Student: The target is Trigger factor C-terminal domain-containing protein, from the Terrabacteria group.

Target sequence: MSAKEDAFRKYVEAYDIPVPEERVQNELALIIQQENHRMQYDTLTTGRLHLNRGKELAERMNEMKQAAYDEVKSELVMKKILTQMNFSVSPKELEAKAAAIAESQDSSLEMVKRFFGEDLSGLERAVKEEKAIDWVYEQTGNS

Starting binder: PPNELAFLLYLLKSYYVEQKAKEGKKVEIADISLDELFEFFKNAPAWKYKQKGKQRFLRAIRRQQ

Here is the predicted structure of the unmutated complex.
């Protein structure tokens, strides 16, 4: 975990905000479903069957519930920051983000545009979220 | 670290095959063109990854760094 991601996680943990249970339950359902799909995908692409990691079922469920809570809280805090800060995003920043994704994912700019738009408008939120994480990092005495 | 875009593409193709099967059509994953796939998702009913789903993969990619 990068220093910026760690600082953001701690900022979210300390943030005093209600976290609606309905949203946590919805997120938990998505986490469970995505984990099942990822196991199927890993089996197909590696030829290896990925089974339980040896933890008790109750412990695994508690971990997924905590992850769901943390993700929902992170989304709520991020929304607060983005509403308050009014970050802007230039076309140059969108292109740089697309190039970085293409490189890190062994893909192409063309493929990134298929997922996120010919104008890369689908990356706008991701660039704003990075700016919010940078802002938090600076607020915690790291710049 | 996992290739999140490859996984997302797999999920889109799997959902496409599922929807075509409901129409009584057999479609092989290997035969799906990218144009056909992405055109389908422009006009498809709501699908869980269409809402906030792409942002989940972008956050996963960011966290790999």
């Amino acid at each position: 975990m990068s220093a910026k991601e760690d600082a953001f996680r701690k900022y979210v943990e300390a943030y005093d905000i209600p976290v609606p249970e309905e949203r946590v339950q919805n997120e938990l359902a998505l986490i469970i479903q995505q984990e099942n799909h990822r196991m199927q995908y890993d089996t197909l692409t590696t030829g290896r069957l990925h089974l339980n990691r040896g933890k008790e079922l109750a412990e695994r469920m508690n971990e997924m519930k905590q992850a769901a809570y943390d993700e929902v809280k992170s989304e709520l805090v991020m929304k607060k920051i983005l509403t308050q800060m009014n970050f802007s995003v230039s076309p140059k920043e969108l292109e740089a983000k697309a190039a970085a994704i293409a490189e890190s994912q062994d893909s192409s700019l063309e493929m990134v545009k298929r997922f996120f738009g010919e104008d890369l408008s689908g990356l706008e939120r991701a660039v704003k979220e990075e700016k919010a994480i940078d802002w938090v990092y600076e607020q915690t005495g790291n710049s | 670290p996992p290739n999140e875009l490859a996984f997302l593409l797999y999920l889109l193709k799997s959902y496409y095959v599922e929807q075509k099967a409901k129409e009584g059509k057999k479609v092989e994953i290997a035969d799906i063109s990218l144009d056909e796939l992405f055109e389908f998702f422009k006009n498809a009913p709501a699908w869980k990854y269409k809402q906030k789903g792409k942002q989940r993969f972008l956050r996963a990619i960011r966290r790999q760094q």

Tutor: All structures and binding outcomes here are computed, not measured.

Student: How does N3T/Y10I/Y49T compare with the starting binder, our reference?

Tutor: It is predicted to impair binding greatly. The binder's Thr3 lacks the hydrogen bond Asn3 makes to the backbone of target Gln105. The shorter Ile10 keeps target Tyr41 but misses Leu44, and Thr49 gives up only faint contacts. These losses may add up.

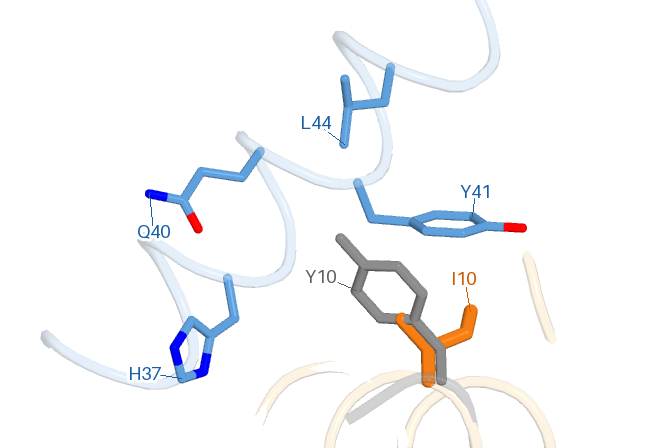
Y10I near target Tyr41 and Leu44, with the old side chain gray, the new orange and target residues blue. Dashes in these pictures mark polar contacts in a single prediction; the description keeps to bonds found in a majority of the models.

Student: What about L8H/Y10F/F57K/Q65N?

Tutor: It scores far below the reference, with no reliable placement. In the reference, Leu8 rests against target Phe115, a greasy partner that may suit polar histidine poorly.

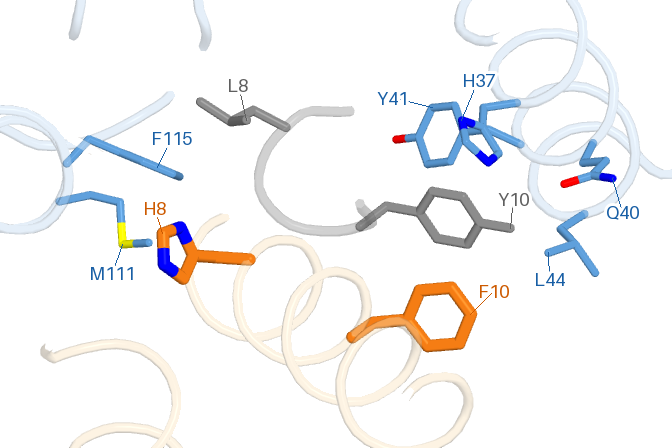
Y10F and L8H overlaid on the earlier pose, near target Tyr41 and Phe115.

Student: And L11F/Q55N/R59S?

Tutor: It is expected to reduce affinity. Ser59 loses arginine's salt bridges to target Glu71, Glu75 and Glu129, and the shorter Asn55 drops a hydrogen bond to the target's Gly122 backbone. Phe11 adds contact with target Gln33, apparently too little to compensate.

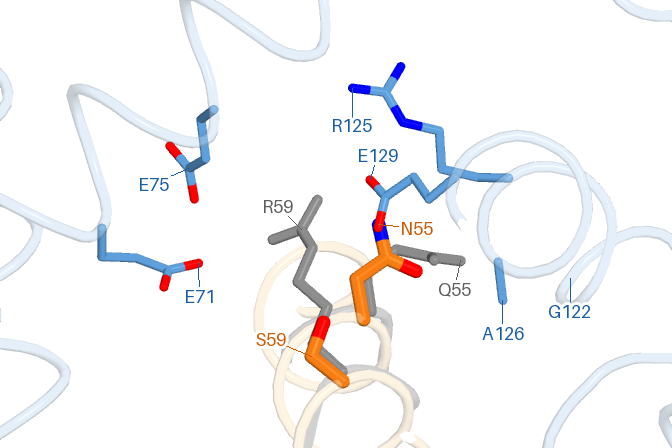
R59S and Q55N with target Glu71, Glu75, Gly122 and Glu129.

Student: What does E4D/F38I/R62L do?

Tutor: It is predicted to diminish binding sharply. The binder shifts, and Leu62 lies against target Gln105, Met111 and Phe115, whereas Arg62 pairs with target Glu5 and Glu129. Asp4 retains the salt bridge to target Arg38, but Ile38 loses target Met111.

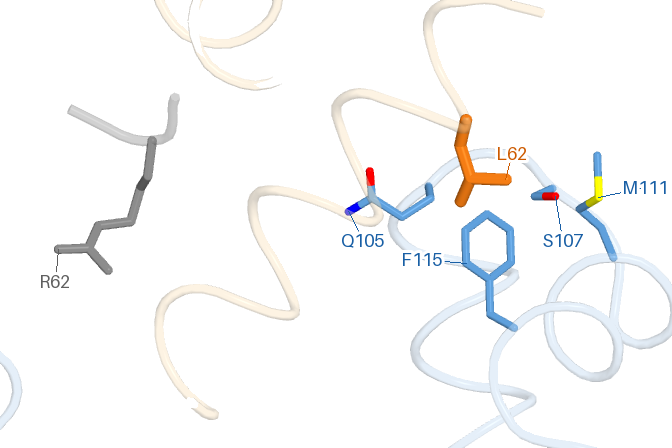
R62L near target Gln105, Met111 and Phe115, with the old binder overlaid on the new pose.

Student: How about N3L/L11Q/D35W?

Tutor: It scores far lower, and its position is uncertain. Leucine's side chain cannot reproduce Asn3's hydrogen bond, nor tryptophan the salt bridge from Asp35 to target Arg114. Glutamine also puts a polar group where Leu11 meets target His37.

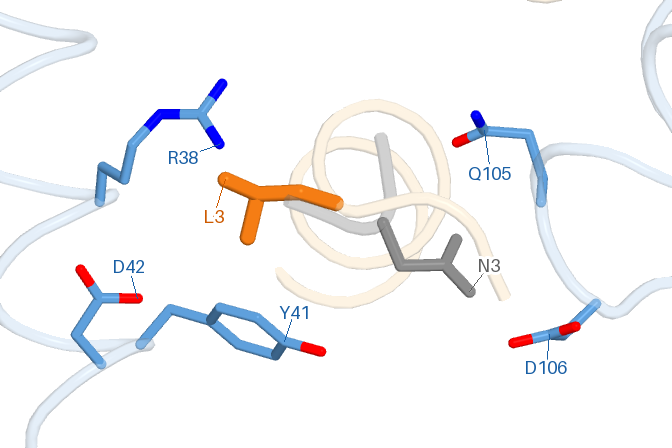
N3L overlaid on the earlier pose, near target Gln105 and Asp106.

Student: And F7S/L9I/F38Y/R62N?

Tutor: This is expected to reduce affinity severely, and no dependable pose emerges. Serine removes the ring that Phe7 sets against target Gln34, His37, Arg38 and Tyr41, while Asn62 lacks the charge for arginine's salt bridges. Either could matter.

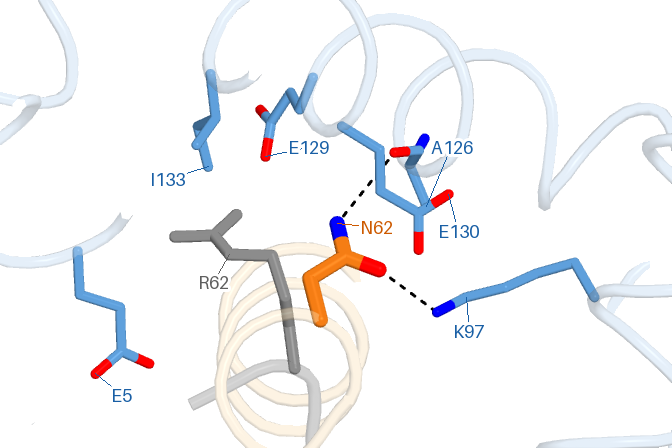
R62N with target Glu5, Glu129 and Ile133.

Student: What happens with L9Q/E39D/K52M/G53M?

Tutor: It is predicted to improve binding and becomes the reference. Lys52 sits near the target's like-charged Arg23; neutral Met52 instead contacts target Leu30, plausibly trading repulsion for hydrophobic packing. The binder's unchanged Phe57 gains target Ile101, Gln105 and Phe116. Gln9 keeps target Phe115 but loses Met111, Met53 only grazes the target, and Asp39 stays clear. No single replacement can take the credit.

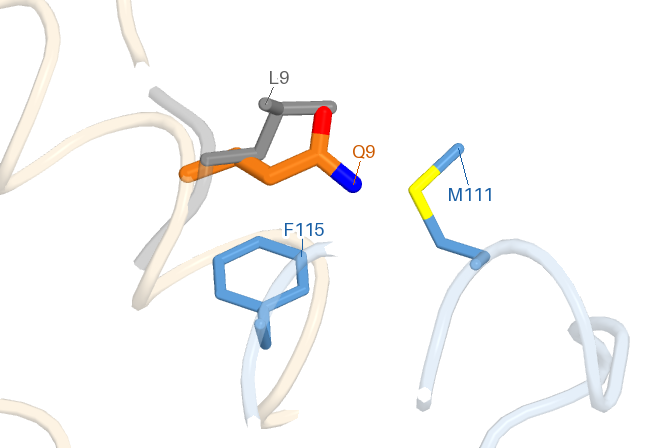
L9Q with target Met111 and Phe115.

Student: From there, what about N3R/A6M/Q9R/Y10K?

Tutor: It scores far below the new reference, without a trustworthy pose. Lysine removes the Tyr10 ring from target His37, Tyr41 and Leu44. Arg3 and Arg9 add further positive charge, perhaps unwelcome near target Arg38 and Phe115.

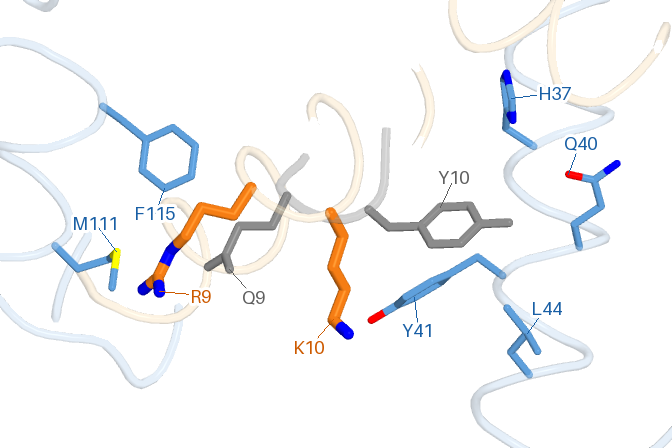
Y10K and Q9R overlaid on the earlier pose, near target Tyr41, Leu44 and Phe115.

Student: And N3E/R59Y/Q65Y?

Tutor: A large drop in affinity is expected, and the placement is unresolved. Tyrosine cannot supply Arg59's charge to the target's glutamates, and glutamate lacks the amide with which Asn3 can donate a hydrogen bond.

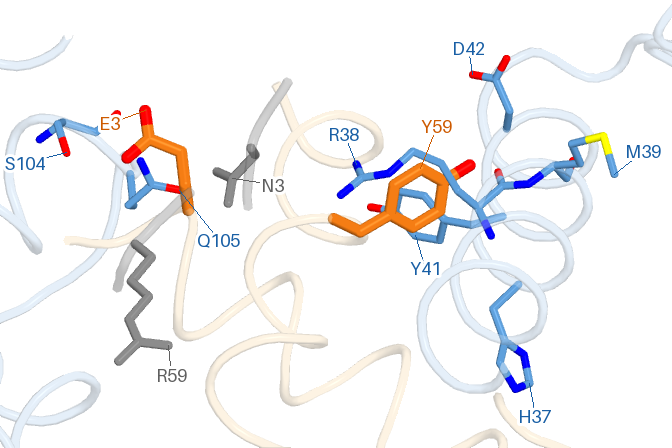
R59Y and N3E overlaid on the earlier pose, with target Arg38, Tyr41 and Gln105.

Student: How does E4N/Y10S/R56H/Q64Y fare?

Tutor: It is predicted to impair binding heavily. Asn4 loses the salt bridge to target Arg38, and His56 loses both the bridge to target Glu27 and the hydrogen bond to Gln34. Ser10 hydrogen-bonds to target His37 but no longer reaches Leu44. The new bonding seems insufficient to offset these losses.

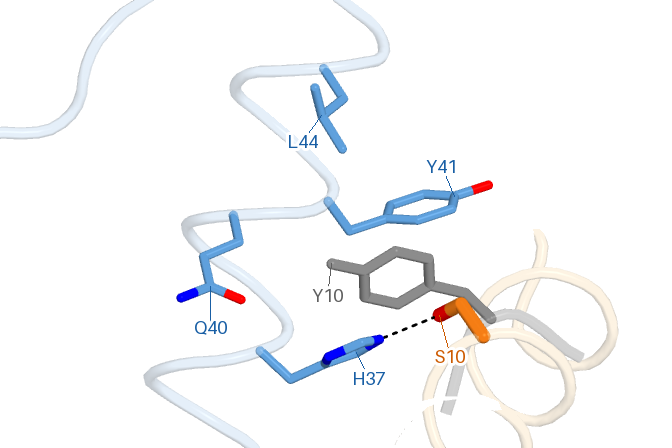
Y10S with target His37, Tyr41 and Leu44.

Student: What about P2G/E18D/L34V?

Tutor: It scores far lower, with no credible docking. Valine may be too short to follow Leu34 to target Met111, but Pro2 and Glu18 only skim the target, so contacts hardly explain so large a fall.

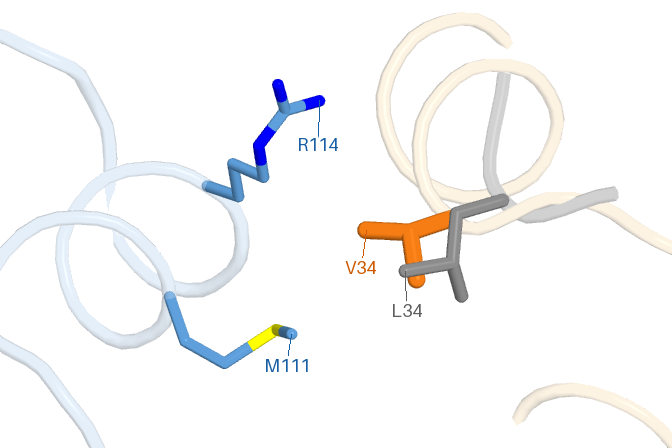
L34V with target Met111 and Arg114.

Student: And A6K/K25I/K48A?

Tutor: It scores level with the reference, which stays. Lys6, like alanine, merely brushes target Tyr41, and binder positions 25 and 48 remain off the interface.

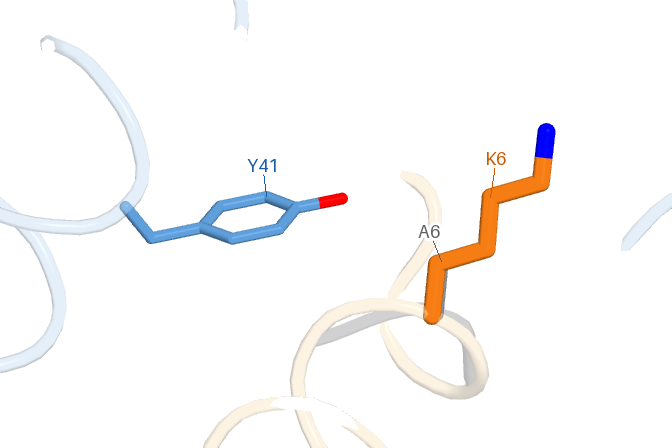
A6K beside target Tyr41.

Student: What does E4V/L58I/R63H do?

Tutor: It is expected to reduce affinity greatly. Val4 keeps a backbone hydrogen bond to target Gln105 but cannot pair with Arg38. His63 trades a salt bridge to target Glu71 for a hydrogen bond to Glu5. Ile58 retains leucine's partners, though neighboring Phe57 loses target Ile101 and Gln105.

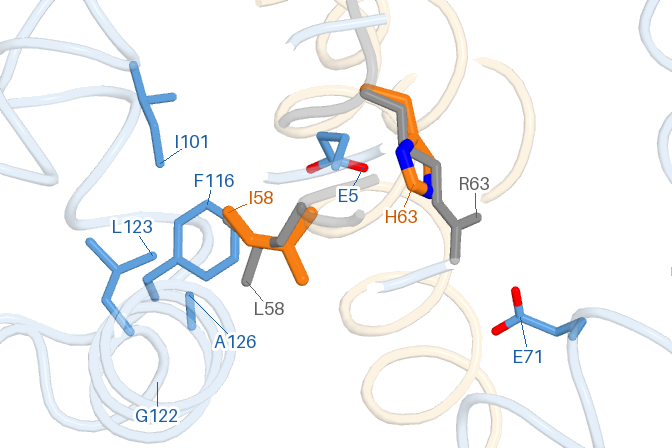
L58I and R63H with target Glu5, Glu71, Phe116 and Leu123.

Student: How about Q9W/R56I/L58W/R62K?

Tutor: It is predicted to diminish binding steeply. The binder moves, and Trp58 contacts target Ile133 instead of Phe116, Leu123 and Ala126, suggesting it is too bulky for leucine's place. Ile56 loses arginine's contacts, and Lys62, although positive, fails to keep the salt bridges. Trp9 does reach target Met111.

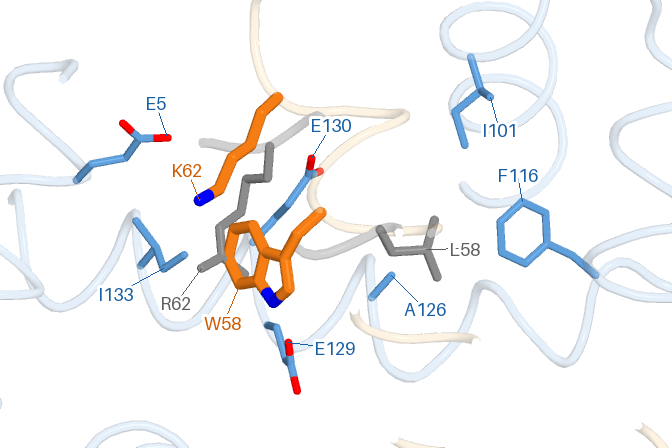
L58W and R62K with target Glu5, Phe116, Glu129 and Ile133.

Student: And N3D/F7L/L12K?

Tutor: It scores far below the reference, and its binding mode is unclear. Leu7 offers target His37 and Tyr41 no aromatic ring, Lys12 brings charge toward target Phe115, and Asp3 lacks asparagine's hydrogen-bond donor. Any of these might contribute.

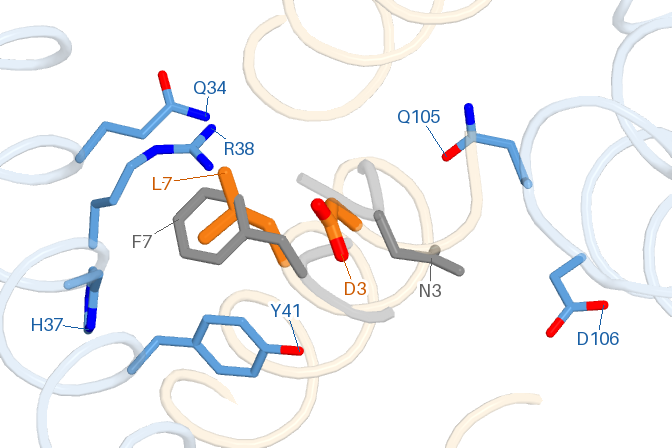
F7L and N3D overlaid on the earlier pose, near target His37, Tyr41 and Gln105.

Student: What happens with L37M/F41H/A44P?

Tutor: It is expected to enhance affinity and takes over as the reference. Met37 reaches target Phe115, whereas Leu37 has no lasting contact. Its longer, flexible, nonpolar side chain plausibly suits that ring. His41 and Pro44 stay off the target, though they could help indirectly.

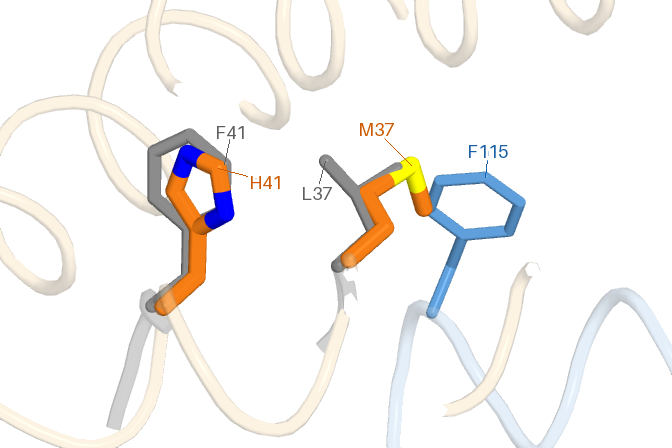
L37M and F41H with target Phe115.

Student: And S14T/K25I/W47K?

Tutor: Predicted binding is essentially unchanged, so the reference stands. Thr14 sits more snugly against target His37 than serine does, without evident benefit, while Ile25 and Lys47 lie outside the interface.

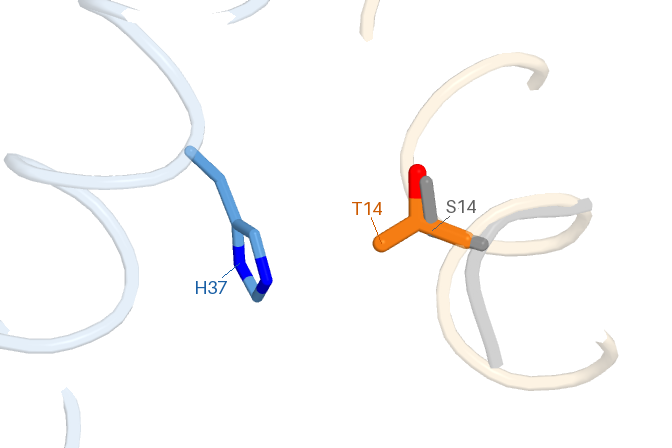
S14T beside target His37.

Student: What about N3T/M53T/R62Y?

Tutor: It is predicted to impair binding severely. The binder adopts a different pose, with Tyr62 at target Gln33 and His37, and Thr3 at target Phe116 and Ala126. Losing Arg62's salt bridges and Asn3's hydrogen bond may remove anchors that orient it.

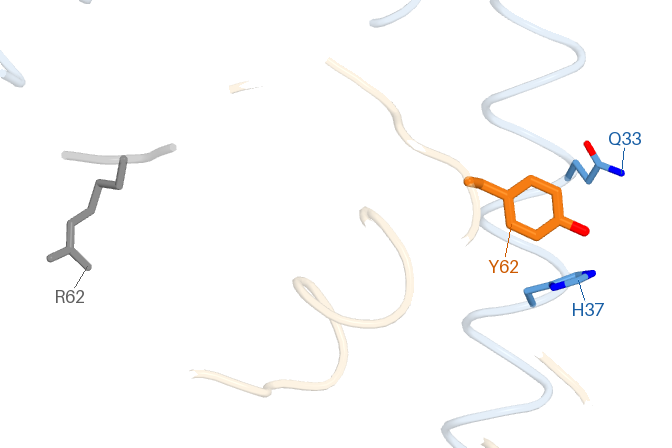
R62Y near target Gln33 and His37, with the old binder overlaid on the new pose.

Student: And A6K/A30E/S33T?

Tutor: It scores about the same, and the reference stays. Lys6 again only grazes target Tyr41, and the loop residues Glu30 and Thr33 do not engage the target.

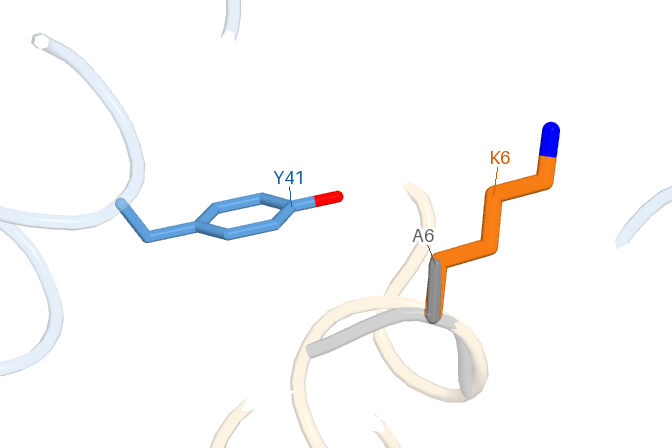
A6K next to target Tyr41.

Student: Which design comes out best overall?

Tutor: The one carrying L9Q/E39D/K52M/G53M and L37M/F41H/A44P. It scores above the start, with a confidently predicted interface.

Final binder: PPNELAFLQYLLKSYYVEQKAKEGKKVEIADISLDEMFDFHKNPPAWKYKQMMKQRFLRAIRRQQ

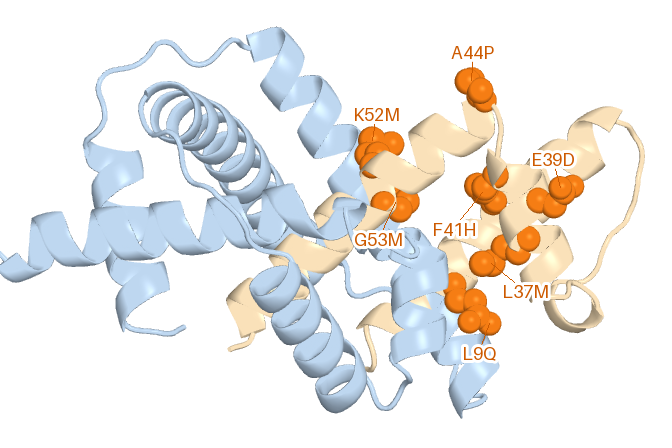
The final complex, with the target pale blue, the binder pale orange and side chains differing from the start as orange spheres.

Student: So what does this target want from a binder?

Tutor: The predictions favor nonpolar packing combined with matched charges, though grouped replacements leave each position's role an inference. Binder Leu5, Leu8, Met37, Phe38, Phe57 and Leu58 cover the target patch around Phe115 and Phe116, with Leu34 against target Met111 and Met52 against target Leu30. Aromatic Phe7 and Tyr10 suit the target helix bearing His37 and Tyr41.

Arginines at binder positions 56, 59, 62 and 63 meet the target's glutamates, while acidic Glu4 and Asp35 meet target Arg38 and Arg114. Asn3 supplies a hydrogen bond to the backbone of target Gln105.

The predictions argue against removing those charges, replacing Asn3, shrinking the aromatics, enlarging Leu58 or putting charge beside target Phe115. Peripheral binder positions such as 6, 25, 30, 33, 47 and 48 appear tolerant, but offer no predicted gain from the replacements tried.